# Editing a nanobody against a bacterial archease domain-containing protein

The target is an archease domain-containing protein from bacteria, possibly a single domain of it.

Target sequence: MRYRFLEDIAIADVAFEAEGKTLTELFLNAALALTNTMAKDLNSVEQKVVKNIQLEADNAETLLYGFLQELVFYKDAELLLFSRYDIDIREEKGKWRIQANIHGEELNQEKHQLVADVKAVSLHNFKVLKTAEGWRAEVILDV

Starting nanobody, numbered sequentially along the chain: DVQLQASGGGSVQAGGSLRLSCVASQNIEDFPYMGWYRQVPGSQRERVALINLLYISYAGSVEGRFTISRDNAKNSIYLQMNNLKPEDSAVYYCRAGDDDSYWGQGTQVTVSS

Computed backbone of the complex, before any changes:
């Protein structure tokens, strides 16, 4: 698991940095960081339901932004948190696509030890960078 | 204040195609997103497709068969529906906005086997 929360960010927001050797690993680690912002105990989130996410975007950065926003959407619309992410990312002719099956359950205050509510993923300072060792993302969450 | 007019529904045999249109009364670039939803009687509306300036999202059941697009000059979004199946039968609604949601009138799509 390759993410860490950043302590230098403004009080009203939560920030994290995520990494991966592949883009798939980066997306996985960013999704886990988003969920761990809200649920103190990631391991408490059981895999009772599945949702399918399909997105397309013009680049990997915008694709990650959209993917994380879909997680916020399912939390708001269906009261779901997720703990397993089966992710397939492809680039074809300049279009980037993700197809993911995400597994989780209805959120529960006591079971999941909910500590924050992510209102949105911020576009401010949202970054996805290719590095010598793979990929890195910097993300700010509005809580 | 915002009016959305959906059209293009109808009856078609399975495997056929339809194209839905939604015309807005104002500049669609003013909306953070627009999208298509569908509803069968007795169920909640389901999001089918969403488009904004950054990305497009599709429901898992329709990806590969449906394509959302926008034409800013005509203040319109479209839903091209190919290889239609009986389970695609529903009333289809367009939606615009983010904080305040605006809905169009529904257009019926009926797919017979």
């Amino acid at each position: 698991m390759r993410y860490r929360f950043l302590e230098d960010i403004a009080i009203a927001d939560v920030a994290f940095e995520a990494e991966g050797k592949t883009l798939t690993e980066l997306f996985l680690n960013a999704a886990l960081a988003l969920t761990n912002t809200m649920a103190k105990d990631l391991n408490s989130v059981e895999q009772k339901v599945v949702k399918n996410i399909q997105l397309e975007a013009d680049n990997a950065e915008t694709l990650l932004y959209g993917f994380l926003q879909e997680l916020v959407f399912y939390k708001d619309a269906e009261l779901l948190l997720f703990s397993r992410y089966d992710i397939d990312i492809r680039e074809e002719k300049g279009k980037w696509r993700i197809q993911a099956n995400i597994h989780g359950e209805e959120l529960n205050q006591e079971k999941h030890q909910l500590v924050a509510d992510v209102k949105a993923v911020s576009l401010h300072n949202f970054k996805v960078l290719k590095t010598a060792e793979g990929w890195r993302a910097e993300v700010i969450l509005d809580v | 204040d915002v009016q959305l007019q959906a059209s293009g529904g109808g009856s078609v045999q399975a495997g056929g195609s339809l194209r839905l249109s939604c015309v807005a009364s104002q500049n669609i670039e003013d909306f953070p997103y627009m999208g298509w939803y569908r509803q069968v009687p007795g169920s909640q509306r389901e999001r089918v497709a969403l488009i904004n300036l950054l990305y497009i999202s599709y429901a898992g059941s329709v990806e590969g068969r449906f394509t959302i697009s926008r034409d800013n000059a005509k203040n319109s979004i479209y839903l091209q529906m190919n290889n239609l199946k009986p389970e695609d039968s529903a009333v289809y609604y367009c939606r615009a906005g983010d904080d305040d949601s605006y809905w169009g009138q529904g257009t019926q799509v009926t797919v017979s086997s």

Every structure and binding outcome below was computed, and none was measured.

## Candidate 1: Ser57 to Lys and Tyr58 to Phe

The first candidate changed Ser57 to Lys and Tyr58 to Phe in the binder's CDR2, and its predicted binding was weaker than that of the starting design. The edits added a long, positively charged side chain and removed a hydroxyl from an aromatic ring. Neither design could be placed on the target with confidence, so no contacts could account for the difference. The starting design remained the incumbent, the best design so far.

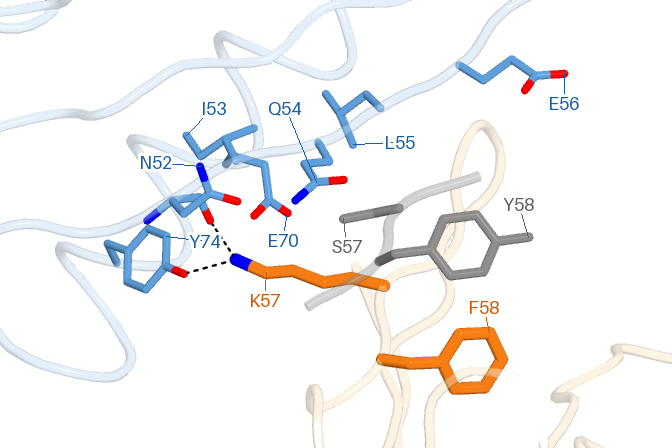
Ser57 to Lys and Tyr58 to Phe near target Gln54, Leu55, Glu56 and Glu70, with old side chains in gray, new ones in orange and target residues in blue. Dashes in these pictures mark polar contacts in a single prediction; a bond that most other predictions lack is treated as absent in the text.

## Candidate 2: Leu54 to Ile and Ile56 to Thr

With Leu54 changed to Ile and Ile56 to Thr, both in CDR2, predicted affinity fell. Position 54 stayed hydrophobic but now branched closer to the backbone, while position 56 became smaller and more polar. The binding mode was still uncertain, leaving the decline unexplained, and both edits were dropped.

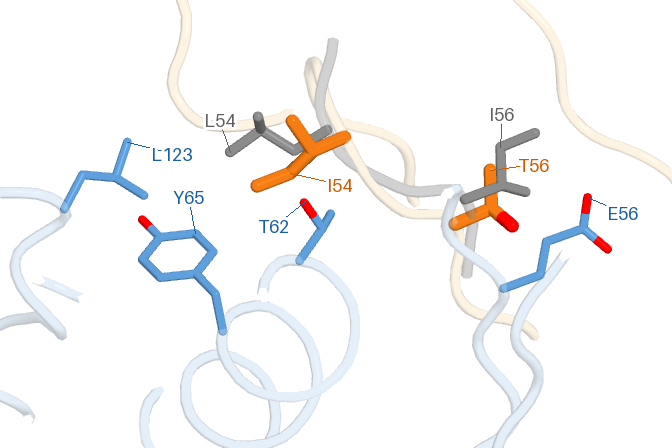
Leu54 to Ile and Ile56 to Thr, with target Glu56, Thr62, Tyr65 and Leu123.

## Candidate 3: Tyr55 to Pro and Ile56 to Phe

Changing Tyr55 to Pro and Ile56 to Phe in CDR2 was disfavored by the calculation. Proline restricts the backbone and has no amide hydrogen to donate, and phenylalanine is bulkier than isoleucine. Either edit might have reshaped the loop, but there was no reliable complex in which to check. The incumbent was kept.

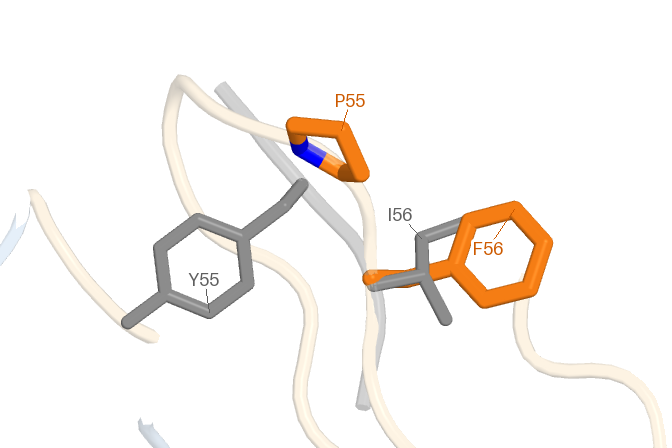
Tyr55 to Pro and Ile56 to Phe, with the old binder laid onto the new pose and no target residue close enough to draw.

## Candidate 4: Leu54 to Val and Ile56 to Lys

The candidate carrying Leu54 to Val and Ile56 to Lys was expected to be a weaker binder. It shortened one hydrophobic CDR2 side chain and replaced another with a charged one. Once again the model found no convincing placement, so neither edit could be tied to a contact, and neither was retained.

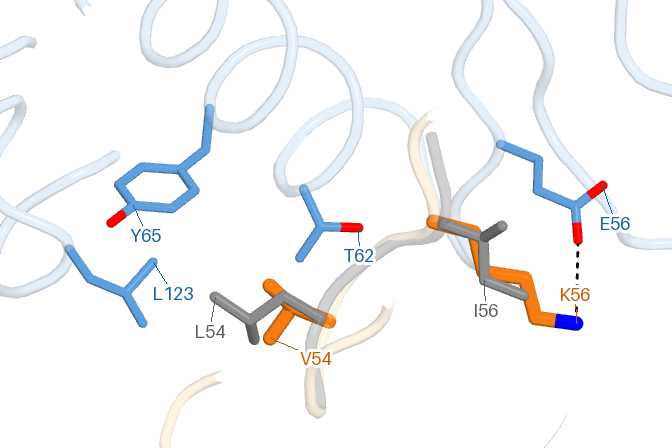
Leu54 to Val and Ile56 to Lys, with target Glu56, Thr62, Tyr65 and Leu123.

## Candidate 5: Leu54 to Tyr and Ser57 to Ala

When Leu54 became Tyr and Ser57 became Ala, predicted binding was far stronger. For the first time the nanobody settled into a well-defined position. Its Tyr54 rested against the target's helical residues Thr62 and Tyr65 and against Leu123 in a target loop. Its Ala57 only grazed target Gln54, Leu55 and Glu70.

A tyrosine ring offers a broad, flat face, which plausibly suited the aromatic and aliphatic surface formed by target Tyr65 and Leu123. Alanine may have helped by fitting a close space without a hydroxyl to satisfy. The edits arrived together, so the gain could not be divided between them. Both were carried forward in the new incumbent.

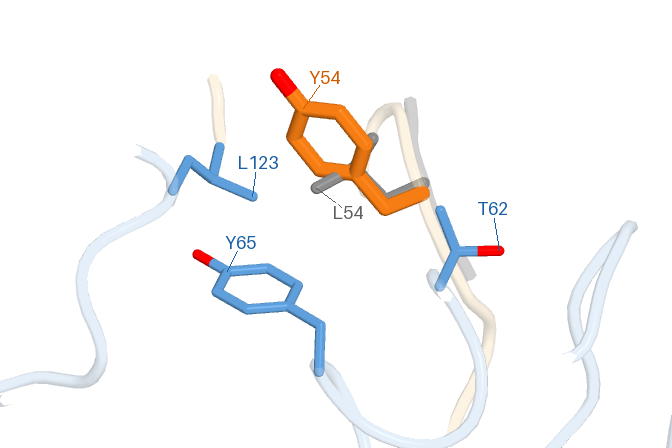
Leu54 to Tyr, with target Thr62, Tyr65 and Leu123.

## Candidate 6: Tyr58 to Val

Replacing Tyr58 with Val in CDR2 left predicted affinity about the same. With either residue, the binder's backbone at this position formed a hydrogen bond with the backbone of Gln54 in a target strand. Such a bond uses no side-chain atoms, which probably explained why the ring was dispensable. Nearby, binder Ile56 lost its packing against target Glu56 at no evident net cost. The incumbent kept Tyr58.

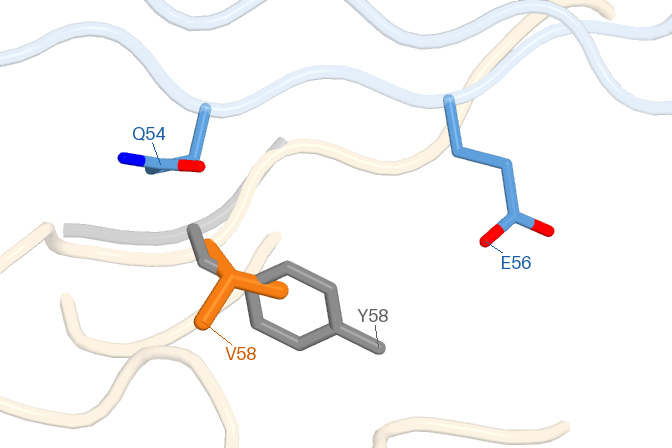
Tyr58 to Val, with target Gln54 and Glu56.

## Candidate 7: Leu50 to Lys and Ala57 to Gln

This candidate combined Leu50 to Lys with Ala57 to Gln, both in CDR2, and was strongly disfavored by the calculation. In the incumbent, binder Leu50 had lightly brushed target Glu70, and Ala57 had lain just within reach of target Gln54, Leu55 and Glu70. After the edits, the complex was no longer predicted reliably.

A lysine near a glutamate can look like an easy salt bridge, but a light contact does not guarantee spare room. The longer polar side chains may have crowded the interface or been poorly hydrated there. Which edit mattered more was unknown, and both were discarded.

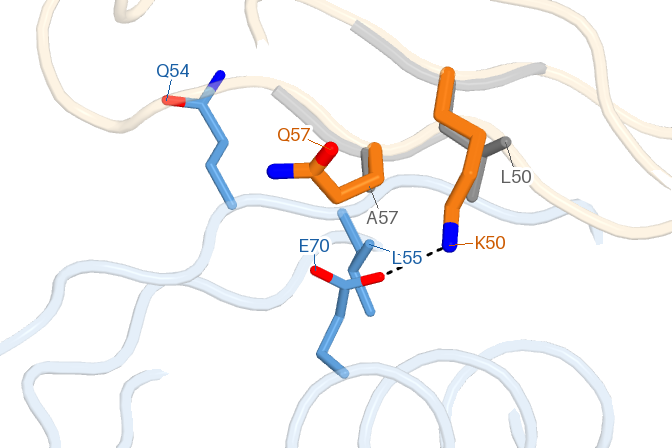
Ala57 to Gln and Leu50 to Lys, with target Gln54, Leu55 and Glu70.

## Candidate 8: Pro32 to Glu

Predicted affinity rose when Pro32 in CDR1 was changed to Glu. Neither residue made a consistent contact with the target, so the contacts did not explain the gain. Removing proline's backbone restraint could have let the loop settle differently, and the added charge could have acted indirectly, but both ideas were conjecture. Glu32 joined Tyr54 and Ala57 in the new incumbent.

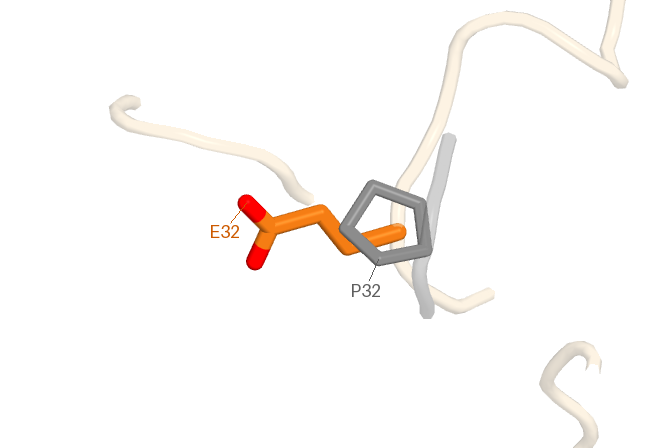
Pro32 to Glu, with no target residue close enough to draw.

## Candidate 9: Ser101 to Asp

The edit of Ser101 to Asp in CDR3 made little difference to predicted binding. This position had no lasting contact with the target before or after, so the new carboxylate had no evident partner to attract or repel. The result also suggested that extra negative charge on the binder was not helpful in itself. Ser101 stayed.

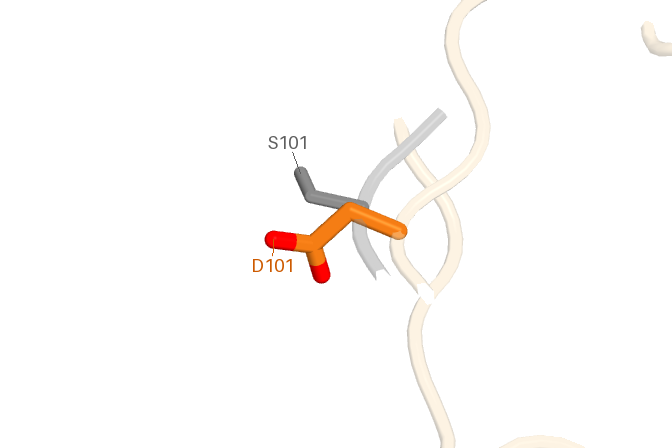
Ser101 to Asp, with no target residue close enough to draw.

## Candidate 10: Tyr58 to Met

With Met in place of Tyr58, the candidate was expected to bind about as well as the incumbent. The backbone hydrogen bond to target Gln54 persisted, and binder Ile56 again lost its packing against target Glu56. Aromatic, branched and flexible side chains had now performed similarly here, supporting the inference that this position contributed mainly through its backbone. The edit was not adopted.

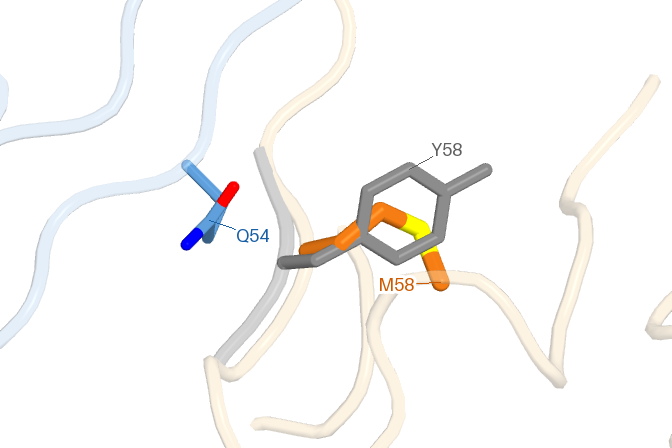
Tyr58 to Met, with target Gln54.

## Candidate 11: Tyr54 to Glu

Changing Tyr54 to Glu made predicted binding much weaker. In the current incumbent, the binder's ring lay against target Tyr65 and Leu123, and the glutamate still touched those same residues.

The partners were unchanged, so the likely explanation lay in the chemistry of the contact. Glutamate offers less nonpolar surface than tyrosine, and its charge is costly to remove from water beside a leucine and an aromatic ring. Because this edit came alone, it showed that the side chain at position 54 mattered greatly to the prediction. Tyr54 was retained.

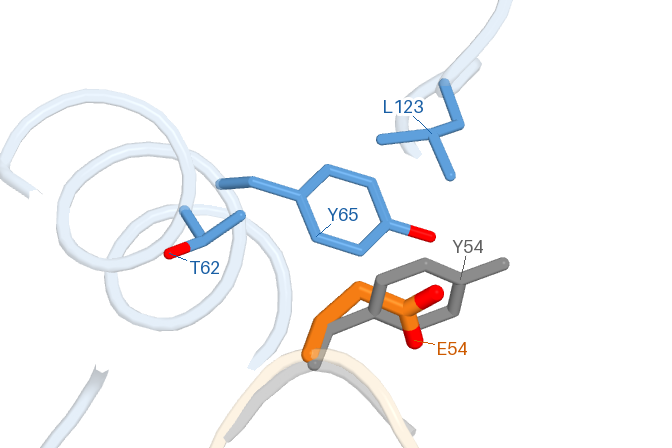
Tyr54 to Glu, with target Thr62, Tyr65 and Leu123.

## Candidate 12: Tyr55 to Arg

Predicted affinity fell sharply when Tyr55 in CDR2 became Arg. The binder's tyrosine had nestled against Leu55 in a target strand and against Tyr65 and Gly66 in a target helix. With arginine, the model lost confidence in where the nanobody sat.

Glycine has no side chain, so it leaves a shallow opening on a helix where a ring can lie close. Arginine has a flat tip, but it is flexible and charged, and probably suited this largely nonpolar site poorly. The incumbent stood.

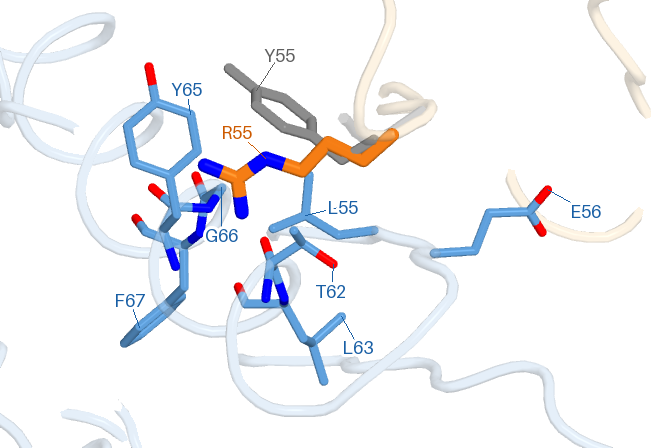
Tyr55 to Arg, laid onto the earlier design's pose, with target residues including Leu55, Tyr65 and Gly66.

## Candidate 13: Tyr54 to Gln and Tyr58 to Asn

Together, Tyr54 to Gln and Tyr58 to Asn gave a candidate expected to be a far weaker binder. No dependable pose remained to support either the packing against target Tyr65 and Leu123 or the backbone bond to target Gln54.

Earlier single edits made position 54 the likelier cause, although Asn58 was never tested alone. Glutamine is neutral, so if it was responsible, avoiding a charge was not enough and the ring's surface was probably needed too. Neither edit was kept.

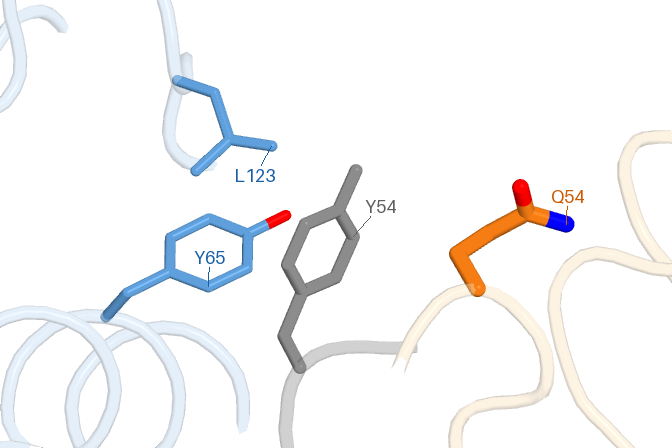
Tyr54 to Gln, laid onto the earlier design's pose, with target Tyr65 and Leu123.

## Candidate 14: Tyr55 to Lys

The calculation heavily disfavored Tyr55 to Lys. The ring that had covered target Leu55, Tyr65 and Gly66 was gone, and the nanobody's placement became uncertain. Lysine's hydrocarbon stretch is narrow and mobile, and it ends in a charge that prefers water. Like arginine, it seemed a poor substitute for a broad, rigid face, and Tyr55 stayed.

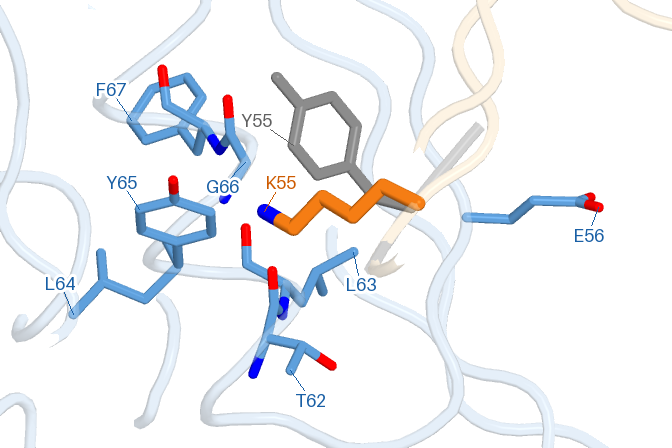
Tyr55 to Lys, laid onto the earlier design's pose, with target residues including Thr62, Tyr65 and Gly66.

## Candidate 15: Tyr55 to Ile

With Tyr55 changed to Ile, predicted binding was far weaker. The packing against target Leu55, Tyr65 and Gly66 again gave way to an unresolved binding mode. Isoleucine is uncharged and hydrophobic, so charge could not explain every loss at this position. What arginine, lysine and isoleucine all lacked was an aromatic ring, suggesting that the site depended on tyrosine's shape and reach. The edit was rejected.

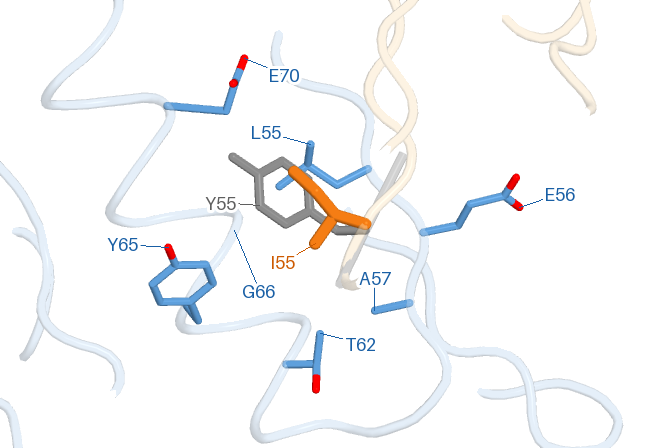
Tyr55 to Ile, with target residues including Leu55, Tyr65 and Gly66.

## Candidate 16: Tyr54 to Leu and Tyr55 to His

Returning Tyr54 to Leu while changing Tyr55 to His lowered predicted affinity steeply. The two binder tyrosines had flanked target Tyr65, one also reaching target Leu123 and the other target Leu55 and Gly66. Without them, no trustworthy complex emerged.

Leucine restored the residue of the poorly placed starting design, while histidine offered a smaller, more polar ring than tyrosine. Either could have undermined the packing, so this pair did not settle whether histidine alone would be tolerated. The incumbent kept both tyrosines.

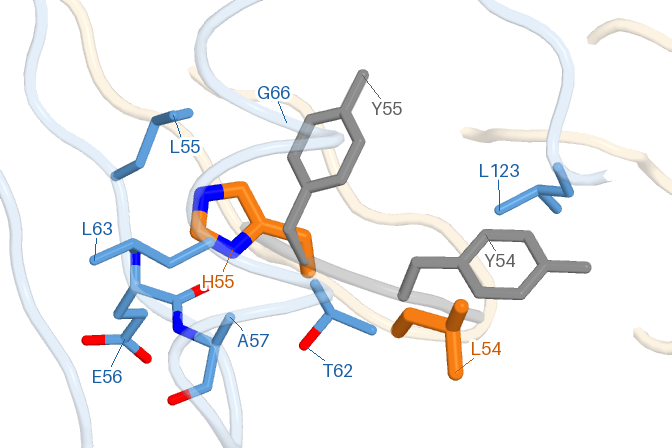
Tyr55 to His and Tyr54 to Leu, laid onto the earlier design's pose, with target residues including Leu55, Thr62, Gly66 and Leu123.

## Candidate 17: Tyr33 to Asn and Tyr58 to Val

The candidate with Tyr33 to Asn in CDR1 and Tyr58 to Val in CDR2 was expected to be a stronger binder. Position 33 made no persistent target contact with either side chain, and Val58 preserved the backbone hydrogen bond to target Gln54.

Valine is comfortable in an extended strand, yet it had made little difference alone in candidate 6. That pointed toward Asn33 or the combination, although the earlier test had lacked Glu32 and Asn33 was never tried alone. The contacts did not explain the improvement. Both edits entered the incumbent.

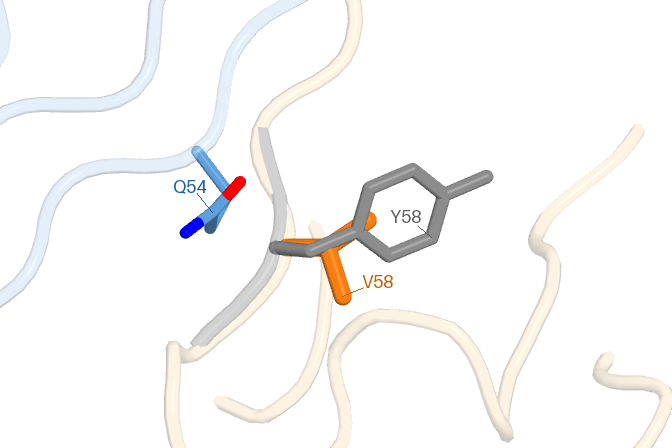
Tyr58 to Val, with target Gln54.

## The resulting design

Candidate 17 was the best design overall, with far stronger predicted binding than the start and a confidently modelled interface. It carried Pro32 to Glu, Tyr33 to Asn, Leu54 to Tyr, Ser57 to Ala and Tyr58 to Val.

Final sequence: DVQLQASGGGSVQAGGSLRLSCVASQNIEDFENMGWYRQVPGSQRERVALINLYYIAVAGSVEGRFTISRDNAKNSIYLQMNNLKPEDSAVYYCRAGDDDSYWGQGTQVTVSS

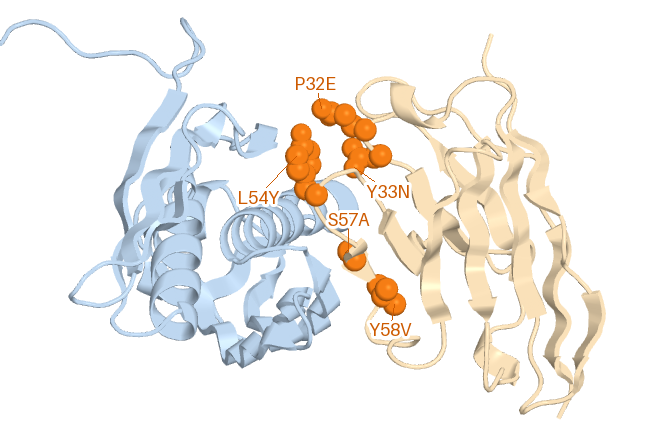
The whole final complex, with the target in pale blue, the binder in pale orange and the side chains that differ from the start as orange spheres.

## What the predictions favor for this target

The predictions favored an interface led by CDR2, with tyrosines at binder positions 54 and 55. Tyr54 covered target Thr62, Tyr65 and Leu123, while Tyr55 covered target Leu55, Tyr65 and Gly66. Both sites appeared to need a broad aromatic side chain, although phenylalanine and tryptophan were not tested there.

Beside these rings, the backbones of binder Ile56 and Val58 hydrogen-bonded to the target strand at Glu56 and Gln54, respectively, and Ile56 also packed against Glu56. Position 58 accepted Tyr, Val or Met, and the favored designs had a small alanine at position 57. In the framework, binder Arg47 formed a salt bridge with target Glu70 and leaned on target Phe73, while binder Glu63 rested against target Gln54. Neither framework residue was varied. The favored designs also acquired Glu32 and Asn33 in CDR1, with no direct contact to explain their role.

The predictions argued against placing a charge at binder position 54 or 55, exchanging either ring for an aliphatic or smaller polar side chain, and introducing long polar residues at positions 50 and 57 together.